# Side-chain replacements in a nanobody against a TagF domain-containing protein

The target, a TagF domain-containing protein from uncultured Tateyamaria sp.: MPRVLLTGFYGKLPRHGDFVSRGLKPGVKRALDQLLTKLATADLPEDGLRASLCFENQMWLALILPSFDAPGRFFPLAVMVPFVDESFQGAEARCKNLSSIAQSATSGARDADELLGALPMLEFGAEMPGVPEAIWTSSTPPTPLAQVLSDISSD

The starting nanobody, numbered sequentially along its chain: DVQLVESGGGLVQPGGSLRLSCAASGFTFSSYLMSWFRQAPGKEREFIGAIGRSGRSRYYAVSEKGRFTISRDNSKNTLYLQMNSLRPEDTAVYYCAAQYIDPGRSYSEPKIYWGQGTLVTVSS

The two are predicted to dock like this:
Amino acid sequence: MPRVLLTGFYGKLPRHGDFVSRGLKPGVKRALDQLLTKLATADLPEDGLRASLCFENQMWLALILPSFDAPGRFFPLAVMVPFVDESFQGAEARCKNLSSIAQSATSGARDADELLGALPMLEFGAEMPGVPEAIWTSSTPPTPLAQVLSDISSD
Amino acid sequence: DVQLVESGGGLVQPGGSLRLSCAASGFTFSSYLMSWFRQAPGKEREFIGAIGRSGRSRYYAVSEKGRFTISRDNSKNTLYLQMNSLRPEDTAVYYCAAQYIDPGRSYSEPKIYWGQGTLVTVSS
Repeated sequence: MPRVLLTGFYGKLPRHGDFVSRGLKPGVKRALDQLLTKLATADLPEDGLRASLCFENQMWLALILPSFDAPGRFFPLAVMVPFVDESFQGAEARCKNLSSIAQSATSGARDADELLGALPMLEFGAEMPGVPEAIWTSSTPPTPLAQVLSDISSD
Repeated sequence: DVQLVESGGGLVQPGGSLRLSCAASGFTFSSYLMSWFRQAPGKEREFIGAIGRSGRSRYYAVSEKGRFTISRDNSKNTLYLQMNSLRPEDTAVYYCAAQYIDPGRSYSEPKIYWGQGTLVTVSS
């Protein structure tokens, strides 16, 4: 089977005047935009909300940070890599590094092309990881994605 | 009509502190992300930080981390900026801004509402 190296991002960055997207297929980007729009109404941690997301029968590890564009319009940045870890604990160790890299962009120190060049390029594993779709932070355990979305809608 | 009115600016000596307020009316304050920006003479408007709807999450520009604190009181429809250890480089007009993100919209840019600004001068 041909290898597919998929790492990308979508959202806003302070060195750009509008949305930026790199390395994501249109269907993934569209689903991600819808999710981010909902999550943007919630409080986002500075070091990023972590997520395991199943898009197009692949499990993604996402790091979702508060961000804005050059005119000051808020919209999160989501960094997307293949979920390659066997547990949420393993994934969290990877998220700490991703968070440092992503914050260099949301702070304005890097632009979109520099961000892409700094991110690891990863490959989806042969099997789906045994983790469900969930959201967590550096200080809180995973909560099922459906529950988080339900809580946001009710508020 | 949406209105944001900043206050609390003035002249302060280097090393001093100042607390800015932004009084909001004409919208459901607790449903909006609130933020602070500033613009020094001859410079572009600069992001300072933002605070989420509940006030629990705060986001700051890297250069301002540790000196400035954003807070909000949803019962008073008021946003605050506490500025400590002020420097002459902090001299600027300070603006608050409000942004609503509609969870049912995928592609629309949210409108940003701006205050008129309050001047902070840091000088001996």

All structures and outcomes here came from computational prediction, and none was measured in an assay.

## Tyr107Ser+Ile112Arg

Tyr107Ser+Ile112Arg seemed to diminish predicted affinity relative to the starting design, which remained the running best. In the binder's CDR3, Tyr107 had only grazed target Asp33, while Ile112 had rested against target Gly72 and Arg73. The mutant could not be placed reliably on the target. An arginine beside target Arg73 may have been repelled, but the effects of the paired replacements could not be separated.

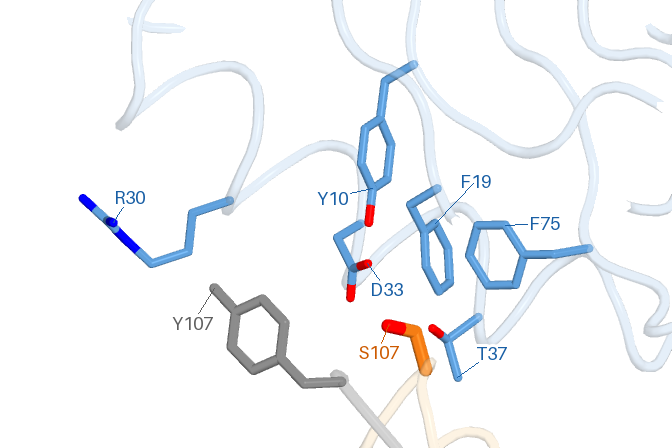
Tyr107Ser laid onto the earlier design's pose, with the old side chain gray, the new one orange and target residues, including Phe19, Asp33 and Thr37, blue. Only one of the repeated predictions is pictured each time, with dashes for its possible hydrogen bonds; the text goes by what most predictions agree on, which may be fewer bonds.

## Gly52Arg

Within the binder's CDR2, the Gly52Arg change decreased predicted affinity and was dropped. Gly52 had made marginal contact with target Asp43, and no dependable binding arrangement emerged with arginine. Although arginine can pair with aspartate, a site that held glycine may have lacked room for it.

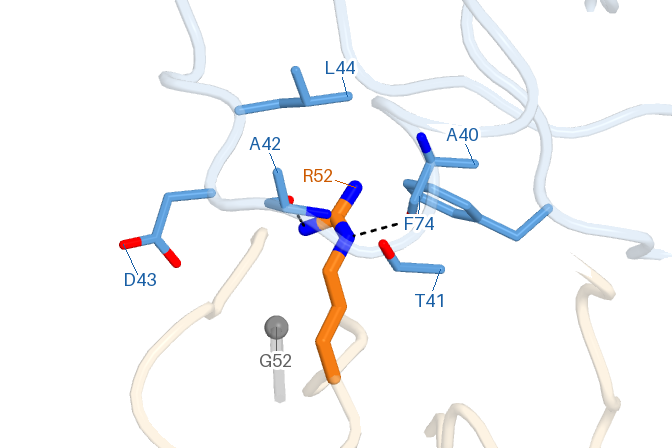
Gly52Arg with target Thr41, Asp43, Leu44 and Phe74.

## Gln99Met

The Gln99Met mutant was expected to bind less avidly than the running best and was set aside. Gln99 in CDR3 had lain against target Phe74 and hydrogen-bonded to its backbone. Methionine has a similar length but no amide, and the mutant's placement was uncertain, suggesting that the polar bond mattered more than simply filling the space.

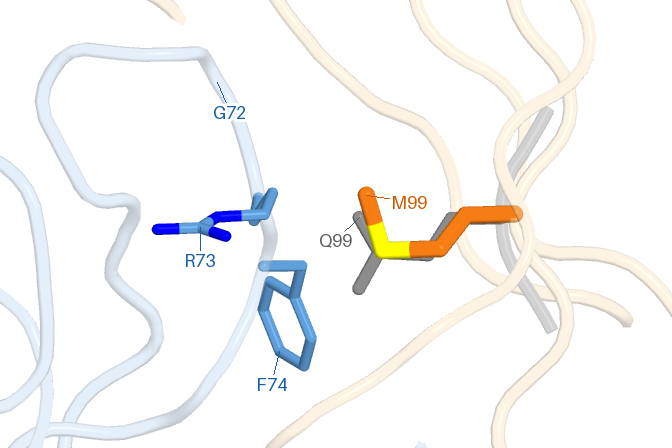
Gln99Met with target Gly72, Arg73 and Phe74.

## Ser106Pro+Tyr107Gly

Ser106Pro+Tyr107Gly was evaluated next, and the result was a tighter predicted binder that became the running best. In CDR3, Ser106 had skimmed the target's helical residues Asp33, Gln34 and Thr37, and Tyr107 had scarcely reached Asp33. Now Pro106 packed against target Gln34 and Thr37, and the backbone of Gly107 hydrogen-bonded to target Asp33.

Elsewhere, binder Ser57 and Gln99 gained hydrogen bonds to the backbones of target Leu44 and Gly72, respectively, though Gln99 stopped packing against Phe74. Proline restricts a backbone and glycine permits unusual turns, so together they may have fitted the loop to the helix.

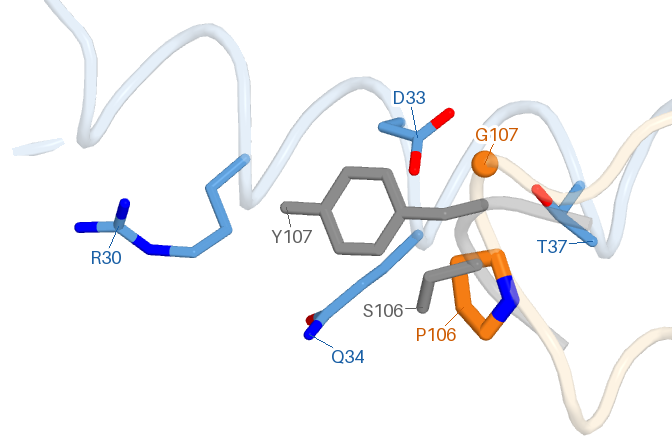
Ser106Pro+Tyr107Gly with target Arg30, Asp33, Gln34 and Thr37.

## Gly107Thr

Gly107Thr appeared to reduce computed affinity, so glycine stayed. The backbone hydrogen bond to target Asp33 gave way to glancing contacts with target Phe19, Asp33, Thr37 and Phe75. The branched side chain probably kept the loop from sitting as it had with glycine.

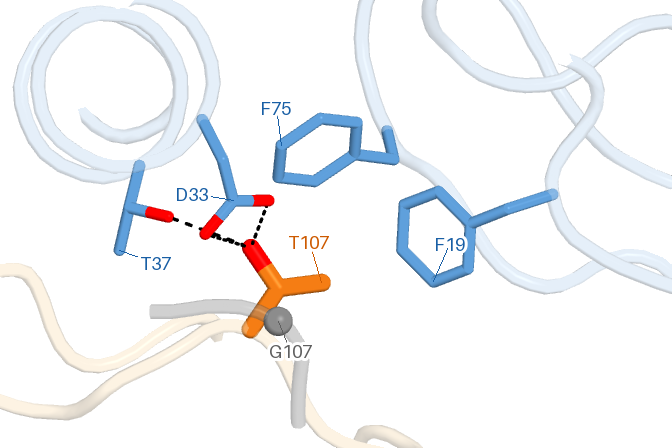
Gly107Thr with target Phe19, Asp33, Thr37 and Phe75.

## Ala50Leu

In CDR2, the Ala50Leu change did not appreciably alter predicted affinity and was not kept. Ala50 had made no consistent target contact, whereas leucine reached target Phe68 and Phe74. Leucine suits aromatic neighbours, but the added packing brought no clear benefit, for reasons the contacts did not reveal.

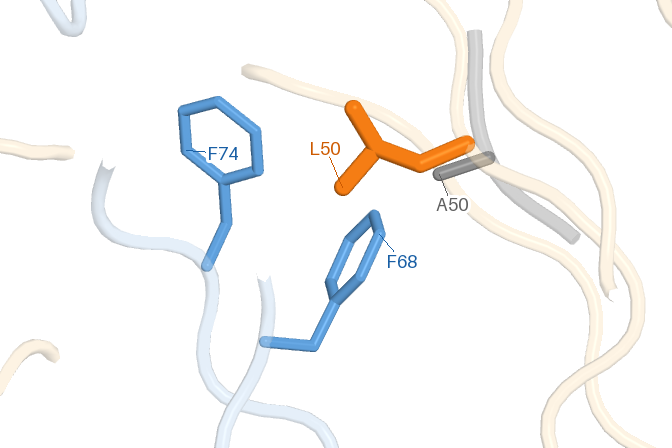
Ala50Leu with target Phe68 and Phe74.

## Pro106Leu

The Pro106Leu mutant was predicted to bind less avidly than the running best, so proline was retained. Leucine still lay against target Gln34 and Thr37, but neighbouring binder Gly107 lost its backbone hydrogen bond to target Asp33. This suggested that proline helped by shaping the backbone for the next residue.

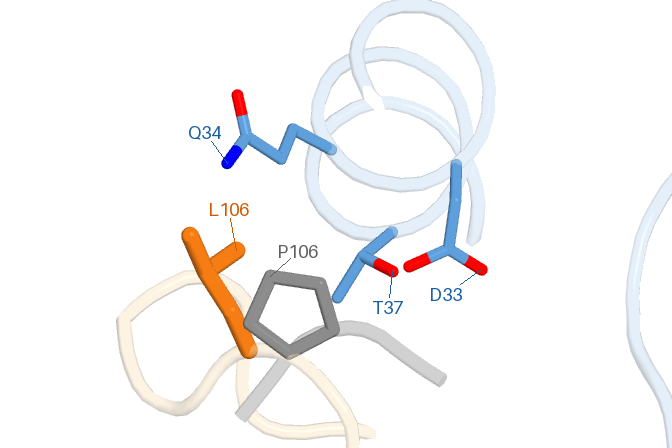
Pro106Leu with target Asp33, Gln34 and Thr37.

## Arg58Lys

When Arg58Lys was evaluated, the modelled binding was about as tight as that of the running best, which stood. Arg58 in CDR2 had only brushed target Glu46, and lysine found no regular partner. Exchanging long, positive side chains at the interface's edge apparently mattered little.

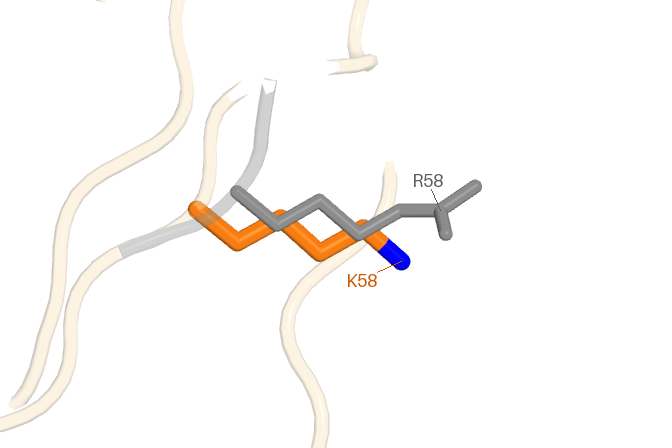
Arg58Lys, with no target residue near enough to be drawn.

## Pro106Asp+Glu109Val

Pro106Asp+Glu109Val seemed to diminish predicted affinity sharply and was discarded. Binder Pro106 had rested on target Gln34 and Thr37. Glu109, also in CDR3, had formed salt bridges with target Lys12 and Arg73 and packed against Phe19 and Arg73.

The mutant gave no trustworthy complex. Valine cannot form salt bridges, and aspartate may have been repelled by target Asp33, so either replacement or both could have been responsible.

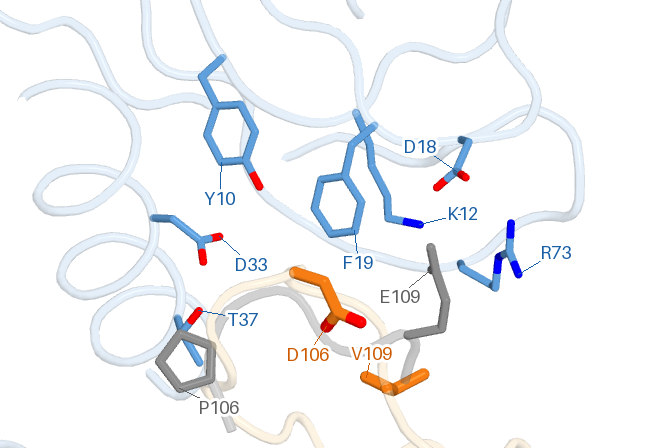
Pro106Asp+Glu109Val laid onto the earlier design's pose, with target Lys12, Phe19, Asp33, Thr37 and Arg73.

## Glu109Ile

On its own, the Glu109Ile change greatly decreased the binder's predicted affinity, and glutamate stayed. Glu109 had sat near the like charges of target Asp18 and Asp69, so a neutral residue could have eased some repulsion. Yet the mutant had no reliable placement, implying that the salt bridges to target Lys12 and Arg73 outweighed that cost.

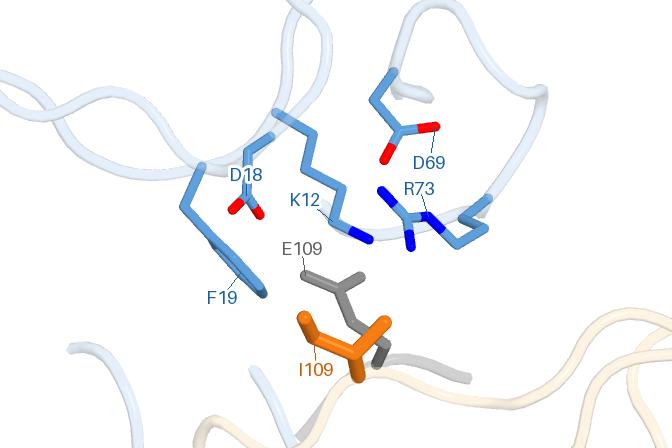
Glu109Ile with target Lys12, Asp18, Phe19, Asp69 and Arg73.

## Ala50Trp+Glu109Trp

The Ala50Trp+Glu109Trp mutant was expected to bind far less avidly than the running best and was rejected. Its position on the target was too uncertain for new contacts to be read. Binder Ala50 had lacked a steady partner, and tryptophan there may have caused crowding. However, losing the charge that paired with target Lys12 and Arg73 could have been enough.

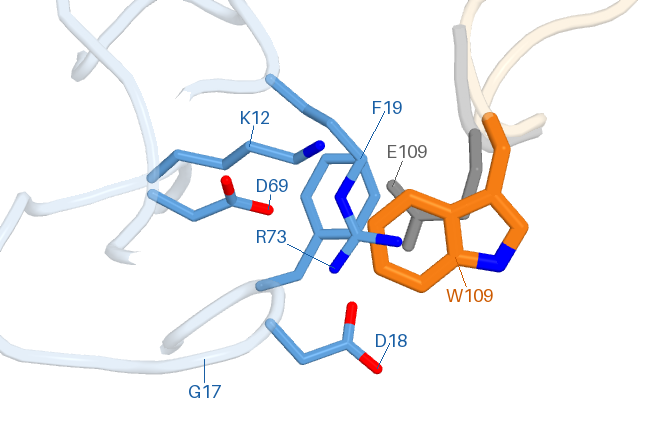
Glu109Trp with target Lys12, Asp18, Phe19, Asp69 and Arg73.

## Arg56Val

Evaluation of Arg56Val gave a tighter predicted binder, which became the running best. Arg56 in CDR2 had made only faint contact with target Asp43, and valine had no lasting contact at all. Elsewhere, binder Phe47 gained packing against target Gly72 and binder Ile101 against target Thr37, while binder Val62 lost its contact with target Ser107. The nanobody may have settled differently, but local contacts did not explain the gain.

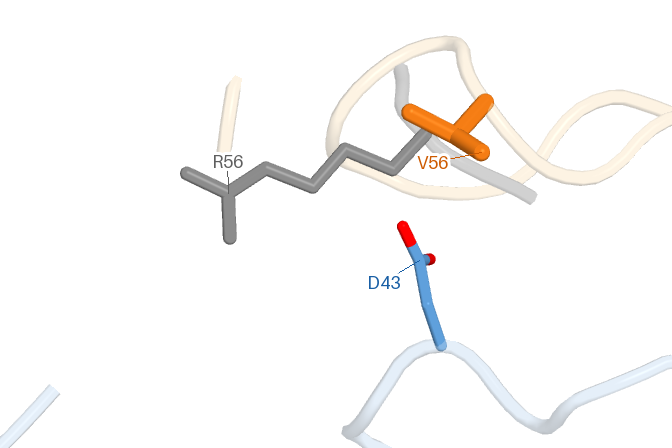
Arg56Val with target Asp43.

## Arg58Thr

Arg58Thr seemed to enhance predicted affinity and was carried into the running best. Neither arginine nor threonine steadily touched the target in this background. Nearby binder Arg53, however, gained a salt bridge with target Asp43 and a hydrogen bond to the backbone of target Ala40. The benefit was probably indirect: a short, branched residue may have helped arrange CDR2 in a way that arginine and lysine did not.

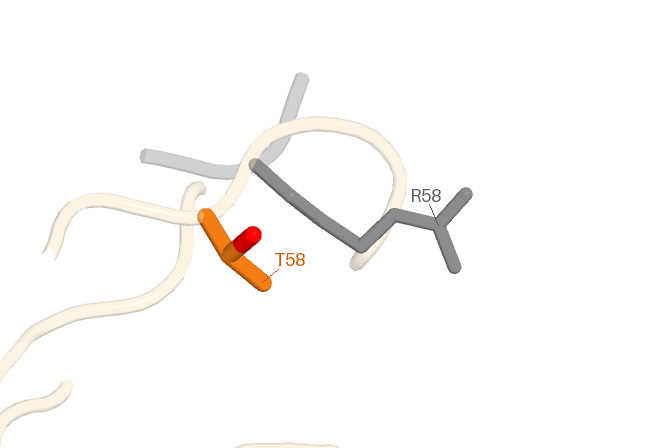
Arg58Thr, with no target residue within drawing range.

## Tyr59Ile

Within CDR2, the Tyr59Ile change strongly decreased computed affinity and was not adopted. Tyrosine had nestled against target Pro66, Phe68 and Phe74. Isoleucine kept only Phe68 of these and reached target Thr106. Binder Phe47 also lost target Gly72, and binder Arg53 lost its bond to target Ala40 and its packing against Ala42.

New contacts made by binder Ser57, Val62 and Ile112 did not compensate. A broad aromatic ring probably covered this hydrophobic patch better than a shorter, branched chain could.

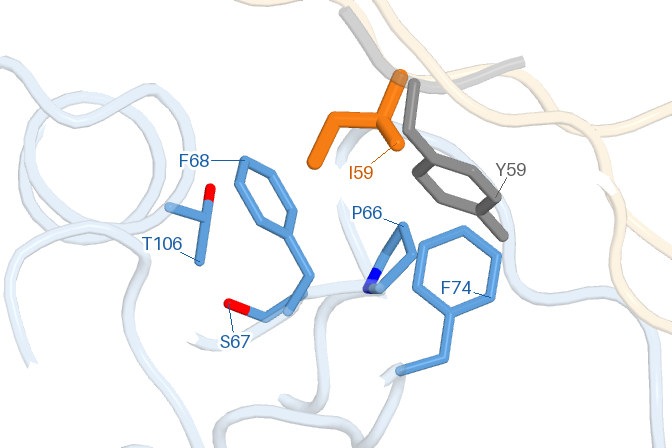
Tyr59Ile, with the old binder laid onto the new pose, beside target Pro66, Phe68, Phe74 and Thr106.

## Gly107Ala

The Gly107Ala mutant was predicted to bind far less avidly than the running best, and glycine was retained. Alanine kept the backbone hydrogen bond to target Asp33, also bonded to target Thr37, and packed against target Phe19 and Phe75. Binder Ile112 gained contact with target Arg73 as well.

In CDR2, however, Arg53 lost its hydrogen bond to target Ala40, its packing against Ala42 and its salt bridge with Asp43. Even a methyl group may have shifted the nanobody enough to trade local gains for distant losses.

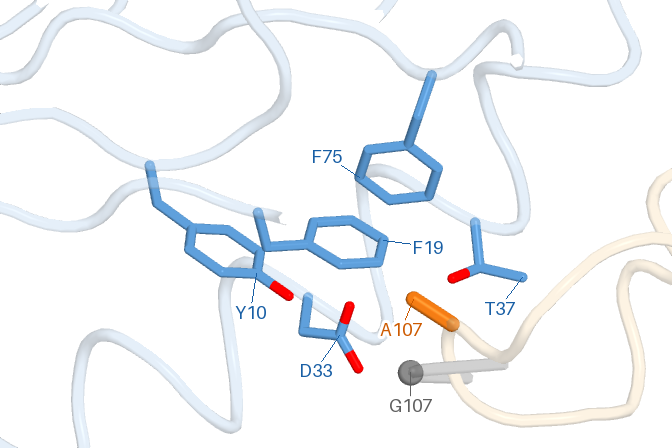
Gly107Ala with target Phe19, Asp33, Thr37 and Phe75.

## Arg56Val+Arg58Thr+Ser106Pro+Tyr107Gly

The best design overall carried these four replacements: DVQLVESGGGLVQPGGSLRLSCAASGFTFSSYLMSWFRQAPGKEREFIGAIGRSGVSTYYAVSEKGRFTISRDNSKNTLYLQMNSLRPEDTAVYYCAAQYIDPGRPGSEPKIYWGQGTLVTVSS

It ranked far above the start in predicted binding, and its modelled interface was moderately confident.

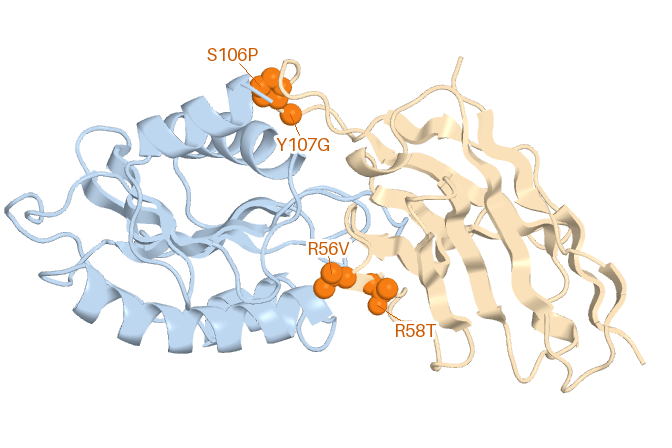
The whole final complex, with the target pale blue, the binder pale orange and the side chains that differ from the start as orange spheres.

## What the predictions favored

In CDR3, the predictions favored glutamate at 109, paired with target Lys12 and Arg73, and glutamine at 99, bonded to the backbone of target Gly72 and Phe74. Against the target helix bearing Asp33 and Gln34, they preferred proline at 106 followed by glycine at 107.

In CDR2, they favored aromatic Tyr59 on target Pro66, Phe68 and Phe74, a patch also contacted by binder Leu33, Phe47 and Ala50. Valine at 56 and threonine at 58 did better than arginine without steadily touching the target, the threonine apparently by helping binder Arg53 engage target Asp43.

The changes to avoid, by these predictions, were hydrophobic replacements at binder positions 99 and 109, arginine at 52, loss of the ring at 59 or 106, and even a small side chain at 107. Extra local contacts were no guarantee of better predicted binding, especially when they came at another loop's expense.